Designing a minibinder against the toxin HigB-2

The target was HigB-2 from Omnitrophica bacterium RIFCSPHIGHO2_02_FULL_51_18, annotated as the toxin of a toxin-antitoxin pair. The sequence used may cover only one domain of the protein.

Target sequence: MQFIETTVFTKLICELLSEKEYWGLQTALAGNPKAGDLIPGGRGLRKIRWRSGKKGKGKSGGIRVIYYCFSTERLYMIYAYEKSKQGDLTKHQLKVLSAYVVKGVL

Starting binder, 68 residues: STAEKAEKELDKLAYGNNPKTAKEWSKLGEAYLKVGEKYKDDEESQEIFKEYARQFYMDFLSWMAENQ

The predicted pose of the binder on its target:
């Protein structure tokens, strides 16, 4: 299983999850690459929720990870954010995120 | 050459815009994709387009991270 990360994702995930927590996420996705829900209008982008106890996130440390399942052996890890800091992605954000994944840009 | 024309159009987009909202980012992203489609039959232009598109996408992700 390959996890191909955007450089922004790499920075965000280090801030949001411990190494152990991220390894747990990778393990879950390796067992079920389609575990994340398809984002309506996301052109194949998926969103998975993960629990974070890192950096004093406290009692509500839920994060969302946006990824693309290119195949059962290749996932593109695109973006991550705290649920408490950002609601659902806007229509315009989704349009940009999704439009470039299928162009082989990553 | 065709690739020089494509690069000039992409430079205009890269240096001529300072998007501040998700809508503005989306419109700029559409403009990049139109250049890619316009030059779809020229391999060198496609390589140049992919470099610019990758940088645009990374700039957008960075903007999201800083503003969200």
């Amino acid at each position: 299983m390959q996890f191909i990360e955007t450089t922004v994702f790499t920075k965000l995930i280090c801030e949001l999850l411990s190494e152990k927590e991220y390894w747990g996420l990778q393990t879950a996705l390796a067992g079920n690459p389609k575990a994340g829900d398809l984002i309506p209008g996301g052109r194949g982008l998926r969103k998975i929720r993960w629990r974070s106890g890192k950096k004093g996130k406290g009692k509500s440390g839920g994060i969302r990870v946006i990824y693309y399942c290119f195949s059962t052996e290749r996932l593109y890890m695109i973006y991550a954010y705290e649920k408490s800091k950002q609601g659902d992605l806007t229509k315009h954000q989704l349009k940009v995120l999704s439009a470039y994944v299928v162009k082989g840009v990553l | 050459s065709t690739a020089e024309k494509a690069e000039k159009e992409l430079d205009k987009l890269a240096y001529g815009n300072n998007p501040k909202t998700a809508k503005e980012w989306s419109k700029l992203g559409e403009a990049y994709l139109k250049v890619g489609e316009k030059y779809k039959d020229d391999e060198e232009s496609q390589e140049i387009f992919k470099e610019y598109a990758r940088q645009f996408y990374m700039d957008f992700l960075s903007w999201m991270a800083e503003n969200q």

The site comprised the target's C-terminal helix and tail, roughly H92 to L106, along with strand residues I78 and Y79 and an N-terminal patch around T6, T7, V8 and L12. The starting binder laid its second helix along target H92, K95 and Y100, while its third ran from V105 across L97 to the strand and the N-terminal patch.

All structures and binding changes here were computed by a model, and none was measured. Each design was built on the best one so far, which I call the reference, and compared with it.

As a result of M58E, in the binder's third helix, predicted affinity increased. Methionine had simply rested against target T6. Glutamate lay against T6 and T7 and hydrogen bonded to T7 and to the backbone of T7 and V8. Those residues begin a target helix, where free backbone NH groups suit a carboxylate, so helix capping was a likely reason for the gain. Elsewhere, binder F49 reached V105, while binder L33 lost K103 and A65 lost L12. This design became the reference.

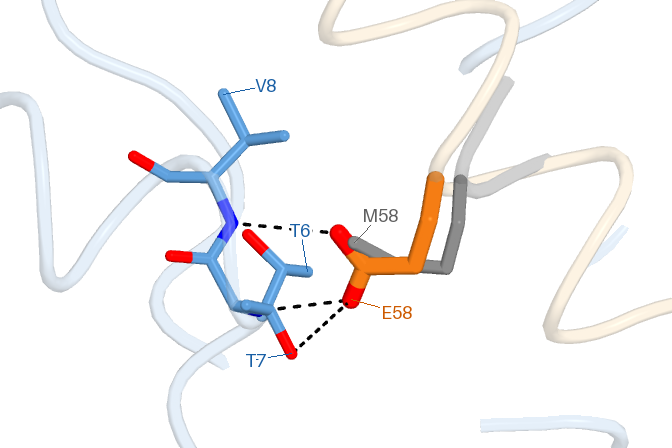
M58E beside target T6, T7 and V8, with the old side chain gray, the new one orange and target residues blue. Each close-up shows one of several predicted models, with close polar atoms joined by dashes; the description keeps to bonds found in a majority of the models.

The design with L33M, E58R, L61E and M64F was compared with the reference, and its predicted binding was much worse. The model could not place it reliably, so only the old contacts offered clues. Binder L61 had sat among target T6, V8, I78 and Y79, a largely nonpolar spot where a charge would probably be costly, and arginine could not cap a helix as E58 had. The changes at L33, against target Y100, and M64, against Y79, Q93 and L97, may also have contributed.

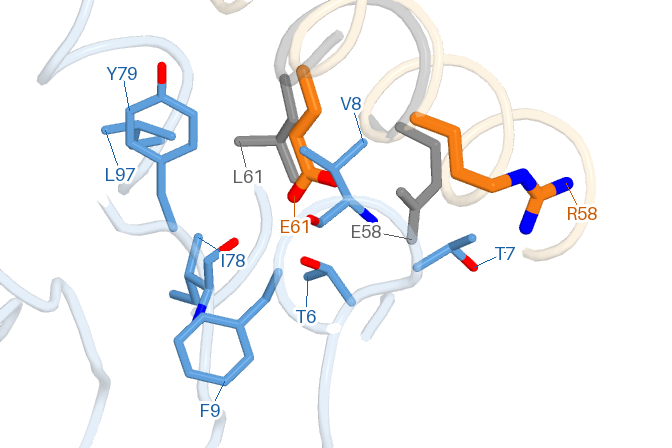
E58R and L61E superimposed on the reference pose, near target T6, T7, V8, I78 and Y79.

According to the prediction, K23H, E30K, E58H and L61M together made the binder far worse at holding the target, with no dependable pose. In the reference, binder K23 lay against target H92 and E30 formed a salt bridge with K95. Methionine kept position 61 hydrophobic, though with a different shape, and histidine removed the carboxylate facing T7 and V8. No single substitution could be blamed.

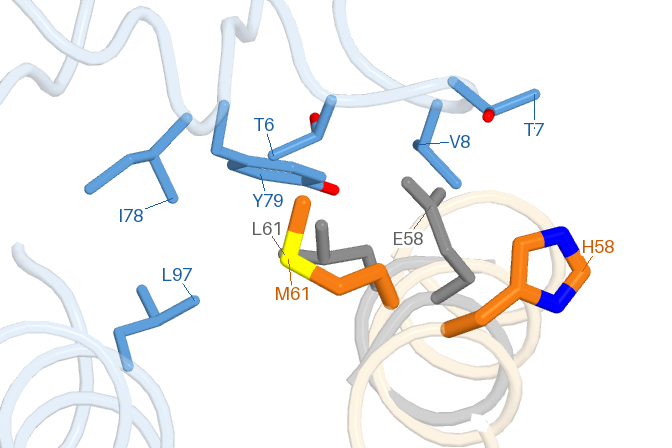
L61M and E58H near target T6, T7, V8, I78 and Y79.

For modelled binding, the combination of S26V, A53M, F60E and Q68W was very harmful, and the binder's position became uncertain. Binder F60 had covered target Q93, V96 and L97, so glutamate there plausibly traded a good nonpolar contact for a poorly solvated charge. Methionine also added bulk where A53 had fitted against Y100 and V105. Binder S26 had only grazed the C-terminal helix, and Q68 had rested on Q86.

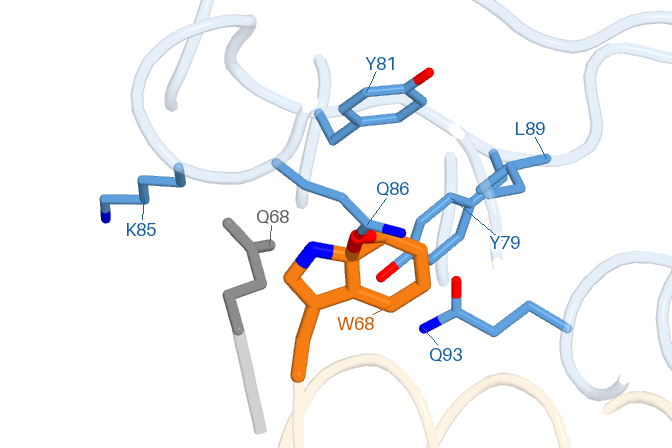
Q68W near target Y79, K85, Q86 and L89.

In this binder, F56L, E58R, F60L and Q68A sharply reduced predicted binding, again leaving no trustworthy complex. The two phenylalanines had covered target Q93, V96, L97 and Y100 between them. Leucine is also hydrophobic but offers less surface than a ring, which may have mattered. The design also gave up the carboxylate at 58 and shortened the side chain beside target Q86, so the effects could not be separated.

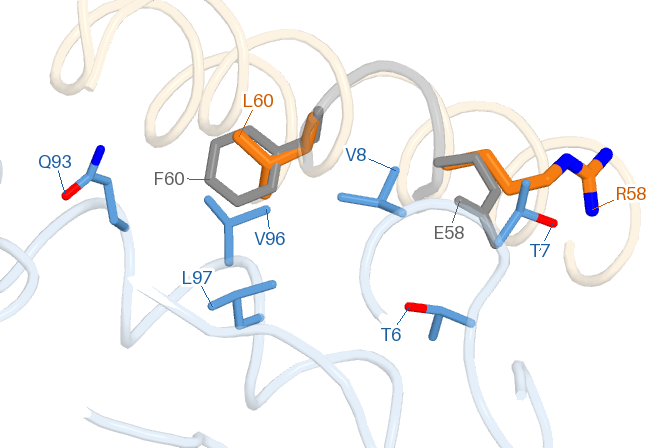
F60L and E58R with target T6, T7, V8, Q93, V96 and L97.

Take A22M, L33K, F56L and E58D next. They hurt predicted binding badly, and the model settled on no clear pose. Binder L33 and F56 had both leaned on target Y100, and one became charged while the other shrank. Aspartate kept the charge at 58 but is a carbon shorter, so it may have reached the helix end less well. Binder A22 had been only marginally in contact with T90, H92 and Q93.

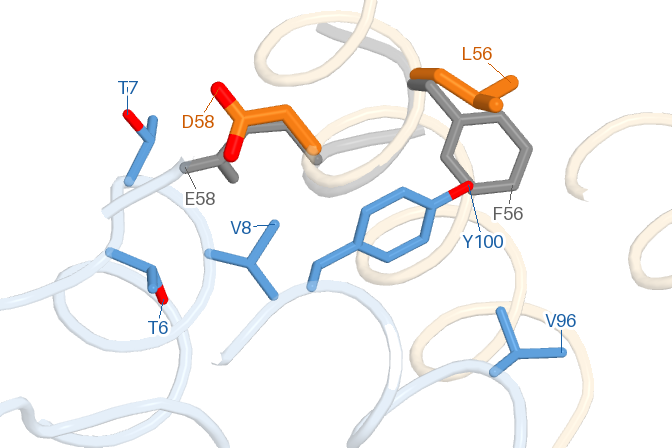
E58D and F56L with target T6, T7, V8, V96 and Y100.

With L33M, R54Q, E58D and F60L, computed affinity fell steeply and the docking was unreliable. Each substitution looked mild, but together they touched much of the site: L33 on target Y100, R54 bonded to the V105 backbone, E58 at T7 and V8, and F60 on the C-terminal helix. Several small losses may have added up, or one may have dominated.

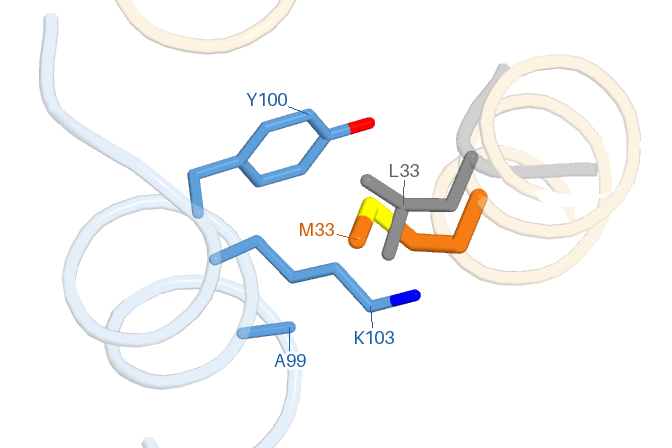
L33M near target A99, Y100 and K103.

The W25F design was compared with the reference, and its predicted binding was about equal. Tryptophan, in the binder's second helix, had only brushed target V96, and phenylalanine did the same. The size of this ring seemed to matter little to the interface, and the reference kept W25.

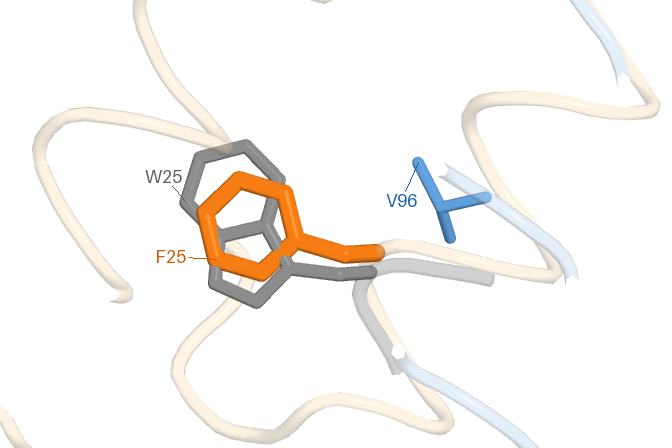
W25F beside target V96.

By the model's estimate, A53I made the binder worse at holding the target. Alanine in the third helix had fitted against both target Y100 and V105. Isoleucine kept only V105, and binder F49 lost its own contact with that valine. The likely reading was that the space was too tight for a large, beta-branched side chain, however hydrophobic.

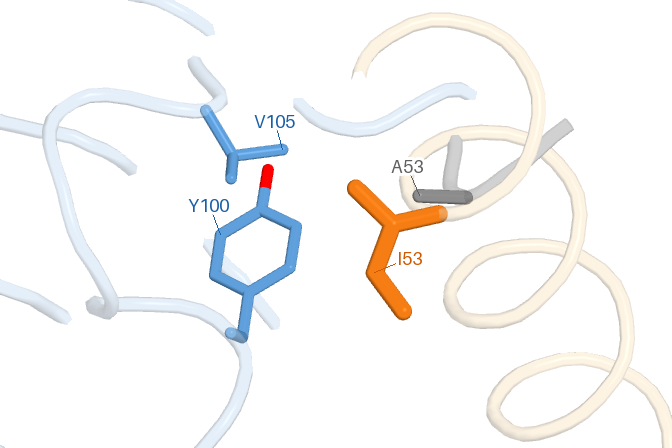
A53I with target Y100 and V105.

For predicted binding, S26Y, Y57I, S62I and Q68F were strongly harmful as a set. Binder Y57 had touched target I78, L97, Y100 and L106 and hydrogen bonded to the L97 backbone, whereas isoleucine touched only Y100. Tyrosine at 26 made fuller contact with H92, K95 and V96, but the binder lost the E30 salt bridge, F49 on V105 and M64 on L97. Position 62 still skimmed V8 and 68 still met Q86. The added hydrophobic bulk appeared to disturb more than it contributed.

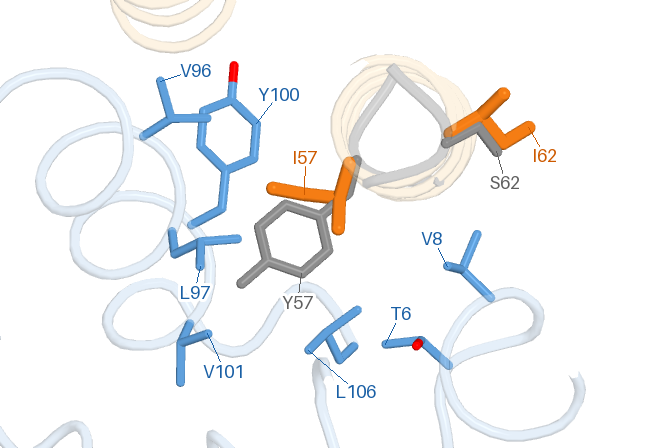
Y57I and S62I near target V8, L97, Y100 and L106.

In this binder, F49W, A53S, R54H and S62G left predicted binding essentially unchanged. Tryptophan at 49 touched target K103 as well as V105. Serine at 53 kept both of alanine's partners, consistent with a need for small size there. Histidine preserved the hydrogen bond from 54 to the V105 backbone, and glycine at 62 stayed marginal to V8. Binder L33 regained K103 and A65 regained L12, but with no net benefit the substitutions were not kept.

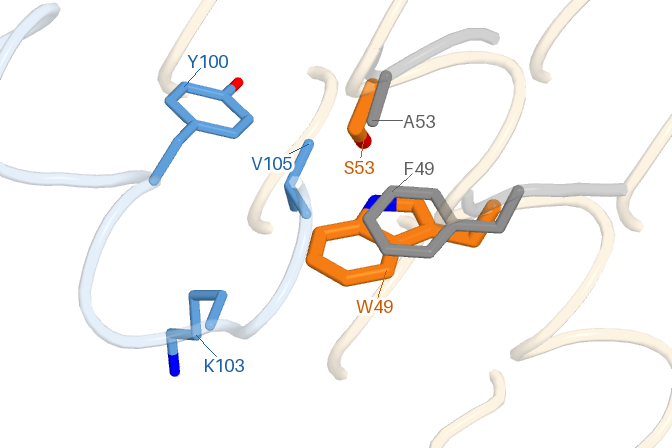
A53S and F49W with target Y100, K103 and V105.

Now consider K23R, S26N, E30K and L33A. They hurt predicted binding. Arginine at 23 still lay on target H92, and asparagine at 26 hydrogen bonded to H92 and contacted K95 and V96. However, lysine at 30 gave up the K95 salt bridge and found no lasting partner, alanine at 33 hardly reached Y100, and binder F49 left V105. Uncovering the Y100 ring was one plausible cost, though it was not tested alone.

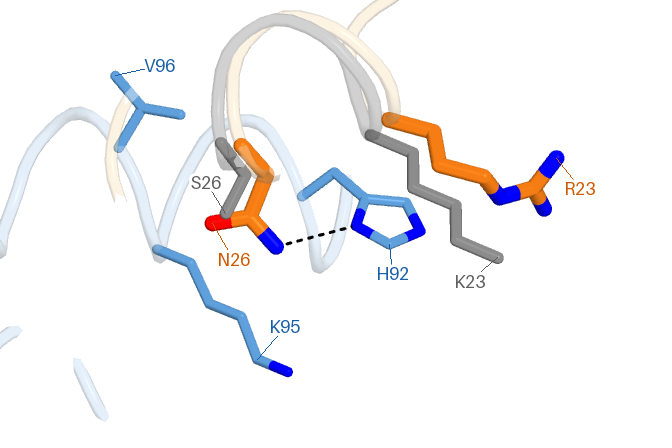
S26N and K23R with target H92, K95 and V96.

As a result of A65Q, near the end of the third helix, predicted affinity decreased. Glutamine kept the backbone hydrogen bond to target Y79 and added contact with L12, so the contacts did not explain the drop. Perhaps a polar amide was poorly suited to a spot against leucine.

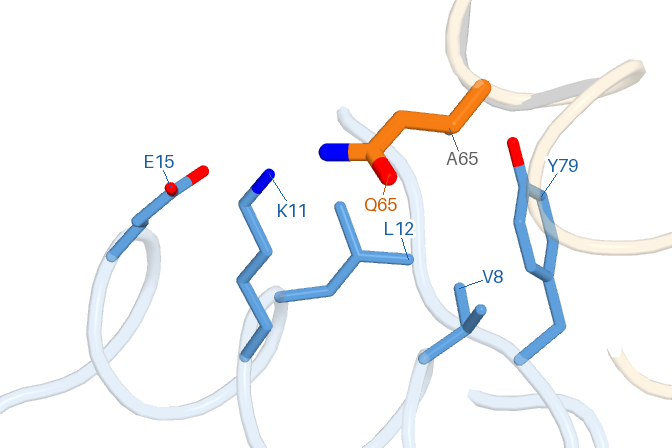
A65Q near target V8, L12 and Y79.

The design carrying A22V, K23P, A53V and L61D was judged by the model to bind far worse than the reference, and no convincing pose emerged. Aspartate put a charge where binder L61 had nestled against target V8, I78 and Y79. Proline risked distorting the second helix beside H92, next to the lightly engaged position 22, and valine brought branching to the tight spot at 53. Any of these could have contributed.

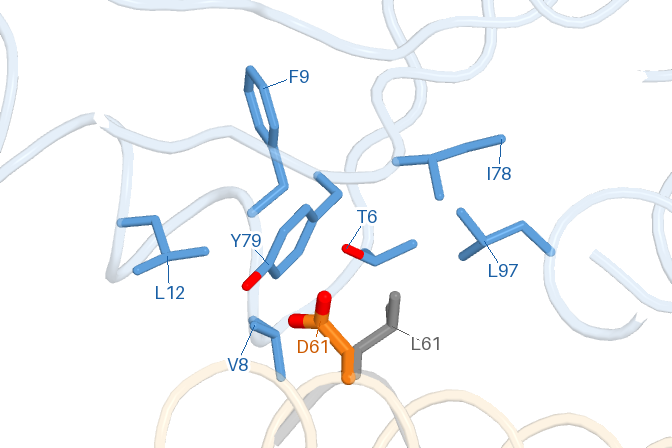
L61D superimposed on the reference pose, near target T6, V8, I78 and Y79.

According to the prediction, Y57R made the binder much worse at holding the target. Arginine lay along target Y100 and V101 but gave up tyrosine's contacts with I78, L97 and L106 and its backbone hydrogen bond. The damage reached the neighbouring E58, which lost T6 and its bond to the T7 backbone. Binder F49 also left V105, though A65 regained L12. A long, charged side chain probably fitted badly in this hydrophobic hollow.

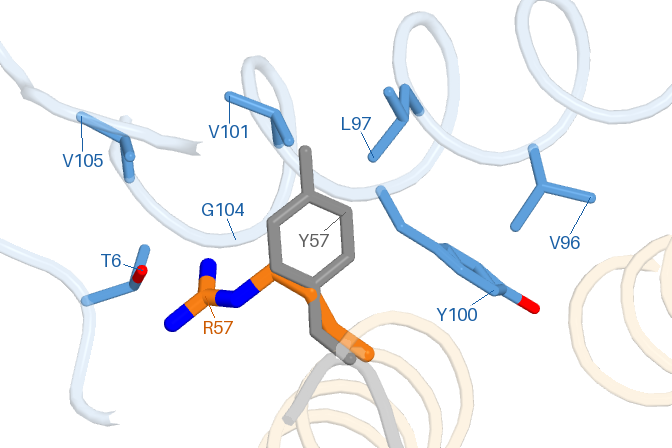
Y57R near target L97, Y100, V101 and V105.

For computed binding, A22I, E30D, L33M and F60R were very damaging, and the model had little confidence in any placement. Arginine replaced the ring that had covered target V96 and L97, bringing positive charge to a helix that already carried K95. That made F60R a reasonable suspect, although the binder side chains facing H92, K95 and Y100 had changed too.

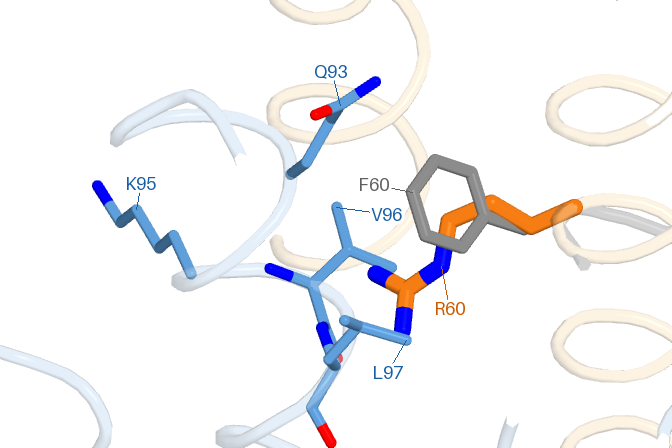
F60R superimposed on the reference pose, near target Q93, K95, V96 and L97.

In this binder, Y57L boosted predicted binding. Leucine kept target Y100 and L106 but gave up I78, L97 and the hydrogen bond, while binder F49 lost V105 and M64 lost L97. Contacts alone therefore did not explain the gain, and tyrosine's hydrogen bond was evidently dispensable. Leucine may have filled the hollow with less strain, being uncharged, unlike arginine, and better suited to a helix than isoleucine. This design, with E58 and L57, became the reference.

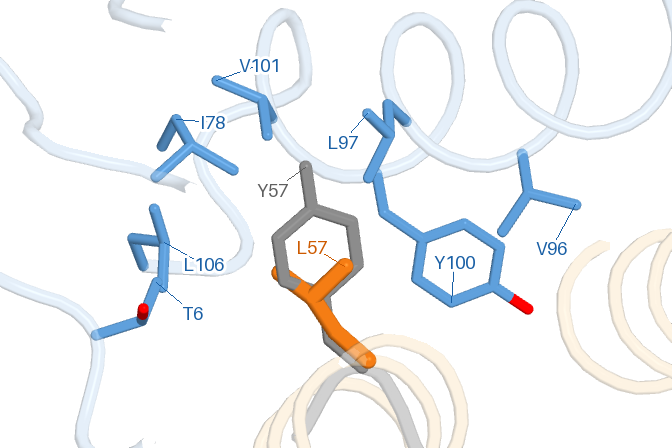
Y57L near target I78, L97, Y100 and L106.

Then came K23R, L33N, R54W and E58D, which hurt predicted binding severely. Tryptophan at 54 abandoned the target V105 backbone for T6 and Y76. Aspartate at 58 still bonded to T7 but lost the V8 backbone and the snug fit against T6 and T7. Asparagine at 33 stayed on Y100, while arginine at 23 only grazed H92. Binder A22 picked up H92 and Y32 picked up Y100, but A53 lost V105 and L57 lost both its partners, suggesting that the third helix had shifted.

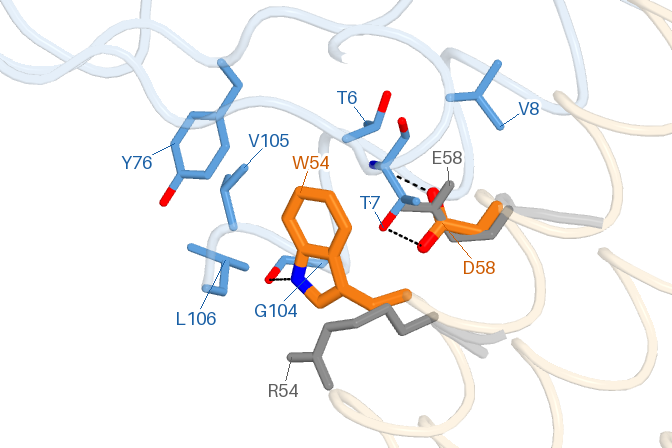
E58D and R54W near target T6, T7, V8, Y76 and V105.

With T2V, K5E, A6M and E30K, predicted affinity increased, and all four were kept. The first three lay in the binder's first helix and had no consistent target contact before or after. E30K replaced the salt bridge to target K95 with a nearby like charge, normally a penalty. Binder K50 and R54 gained G104 and A53 moved from V105 to K103, while F56 lost V96 and L57 lost L106. These contacts gave no clear explanation. The first helix may have altered how the bundle sat, but no substitution could be credited individually.

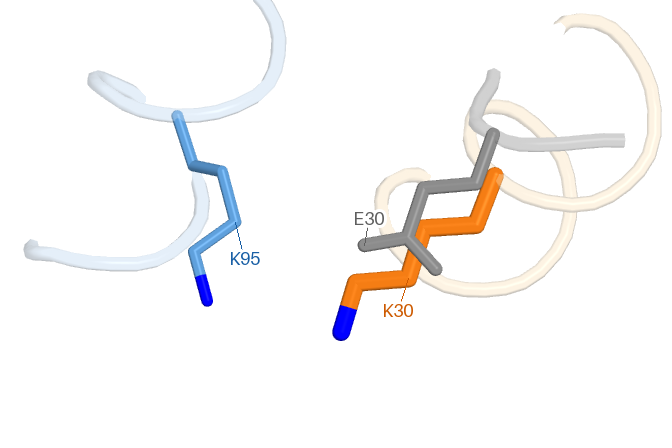
E30K beside target K95.

That design was the best overall, carrying T2V, K5E, A6M, E30K, Y57L and M58E. Its modelled interface was confident, and it was predicted to bind far better than the starting binder.

Final sequence: SVAEEMEKELDKLAYGNNPKTAKEWSKLGKAYLKVGEKYKDDEESQEIFKEYARQFLEDFLSWMAENQ

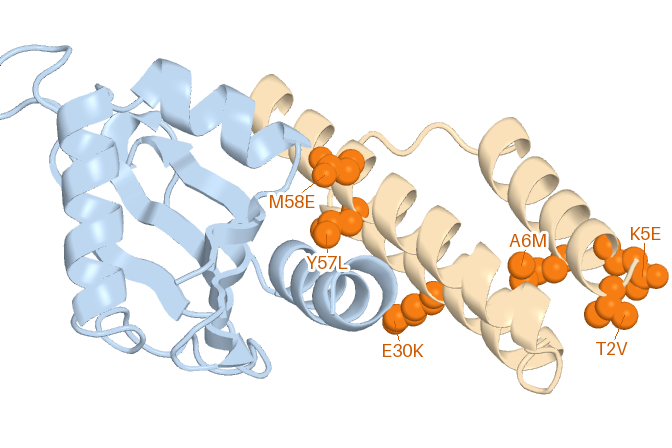
The final complex, with the target pale blue, the binder pale orange and side chains differing from the start as orange spheres.

For this target, the predictions favored an interface carried mainly by the binder's third helix. The clearest preferences were glutamate at 58, facing the backbone of target T7 and V8, and leucine at 57, against Y100 and V101. They also favored a small residue at 53 and alanine over glutamine at 65. The best design retained F60 on target V96 and L97, L61 among V8, I78 and Y79, M64 on Y79, and L33 and F56 on Y100. Every design altering those five fared worse, but always with other substitutions present, so their individual importance remained an inference.

The predictions argued against arginine at 57 and isoleucine at 53 and, less directly, against charges at 60 or 61 and against aspartate or basic residues at 58. Binder positions 25, 49 and 62 looked more forgiving, and the salt bridge to target K95 was not required. Overall, the model preferred well-fitted nonpolar side chains beside one well-placed carboxylate, and extra contacts alone did not ensure better predicted binding.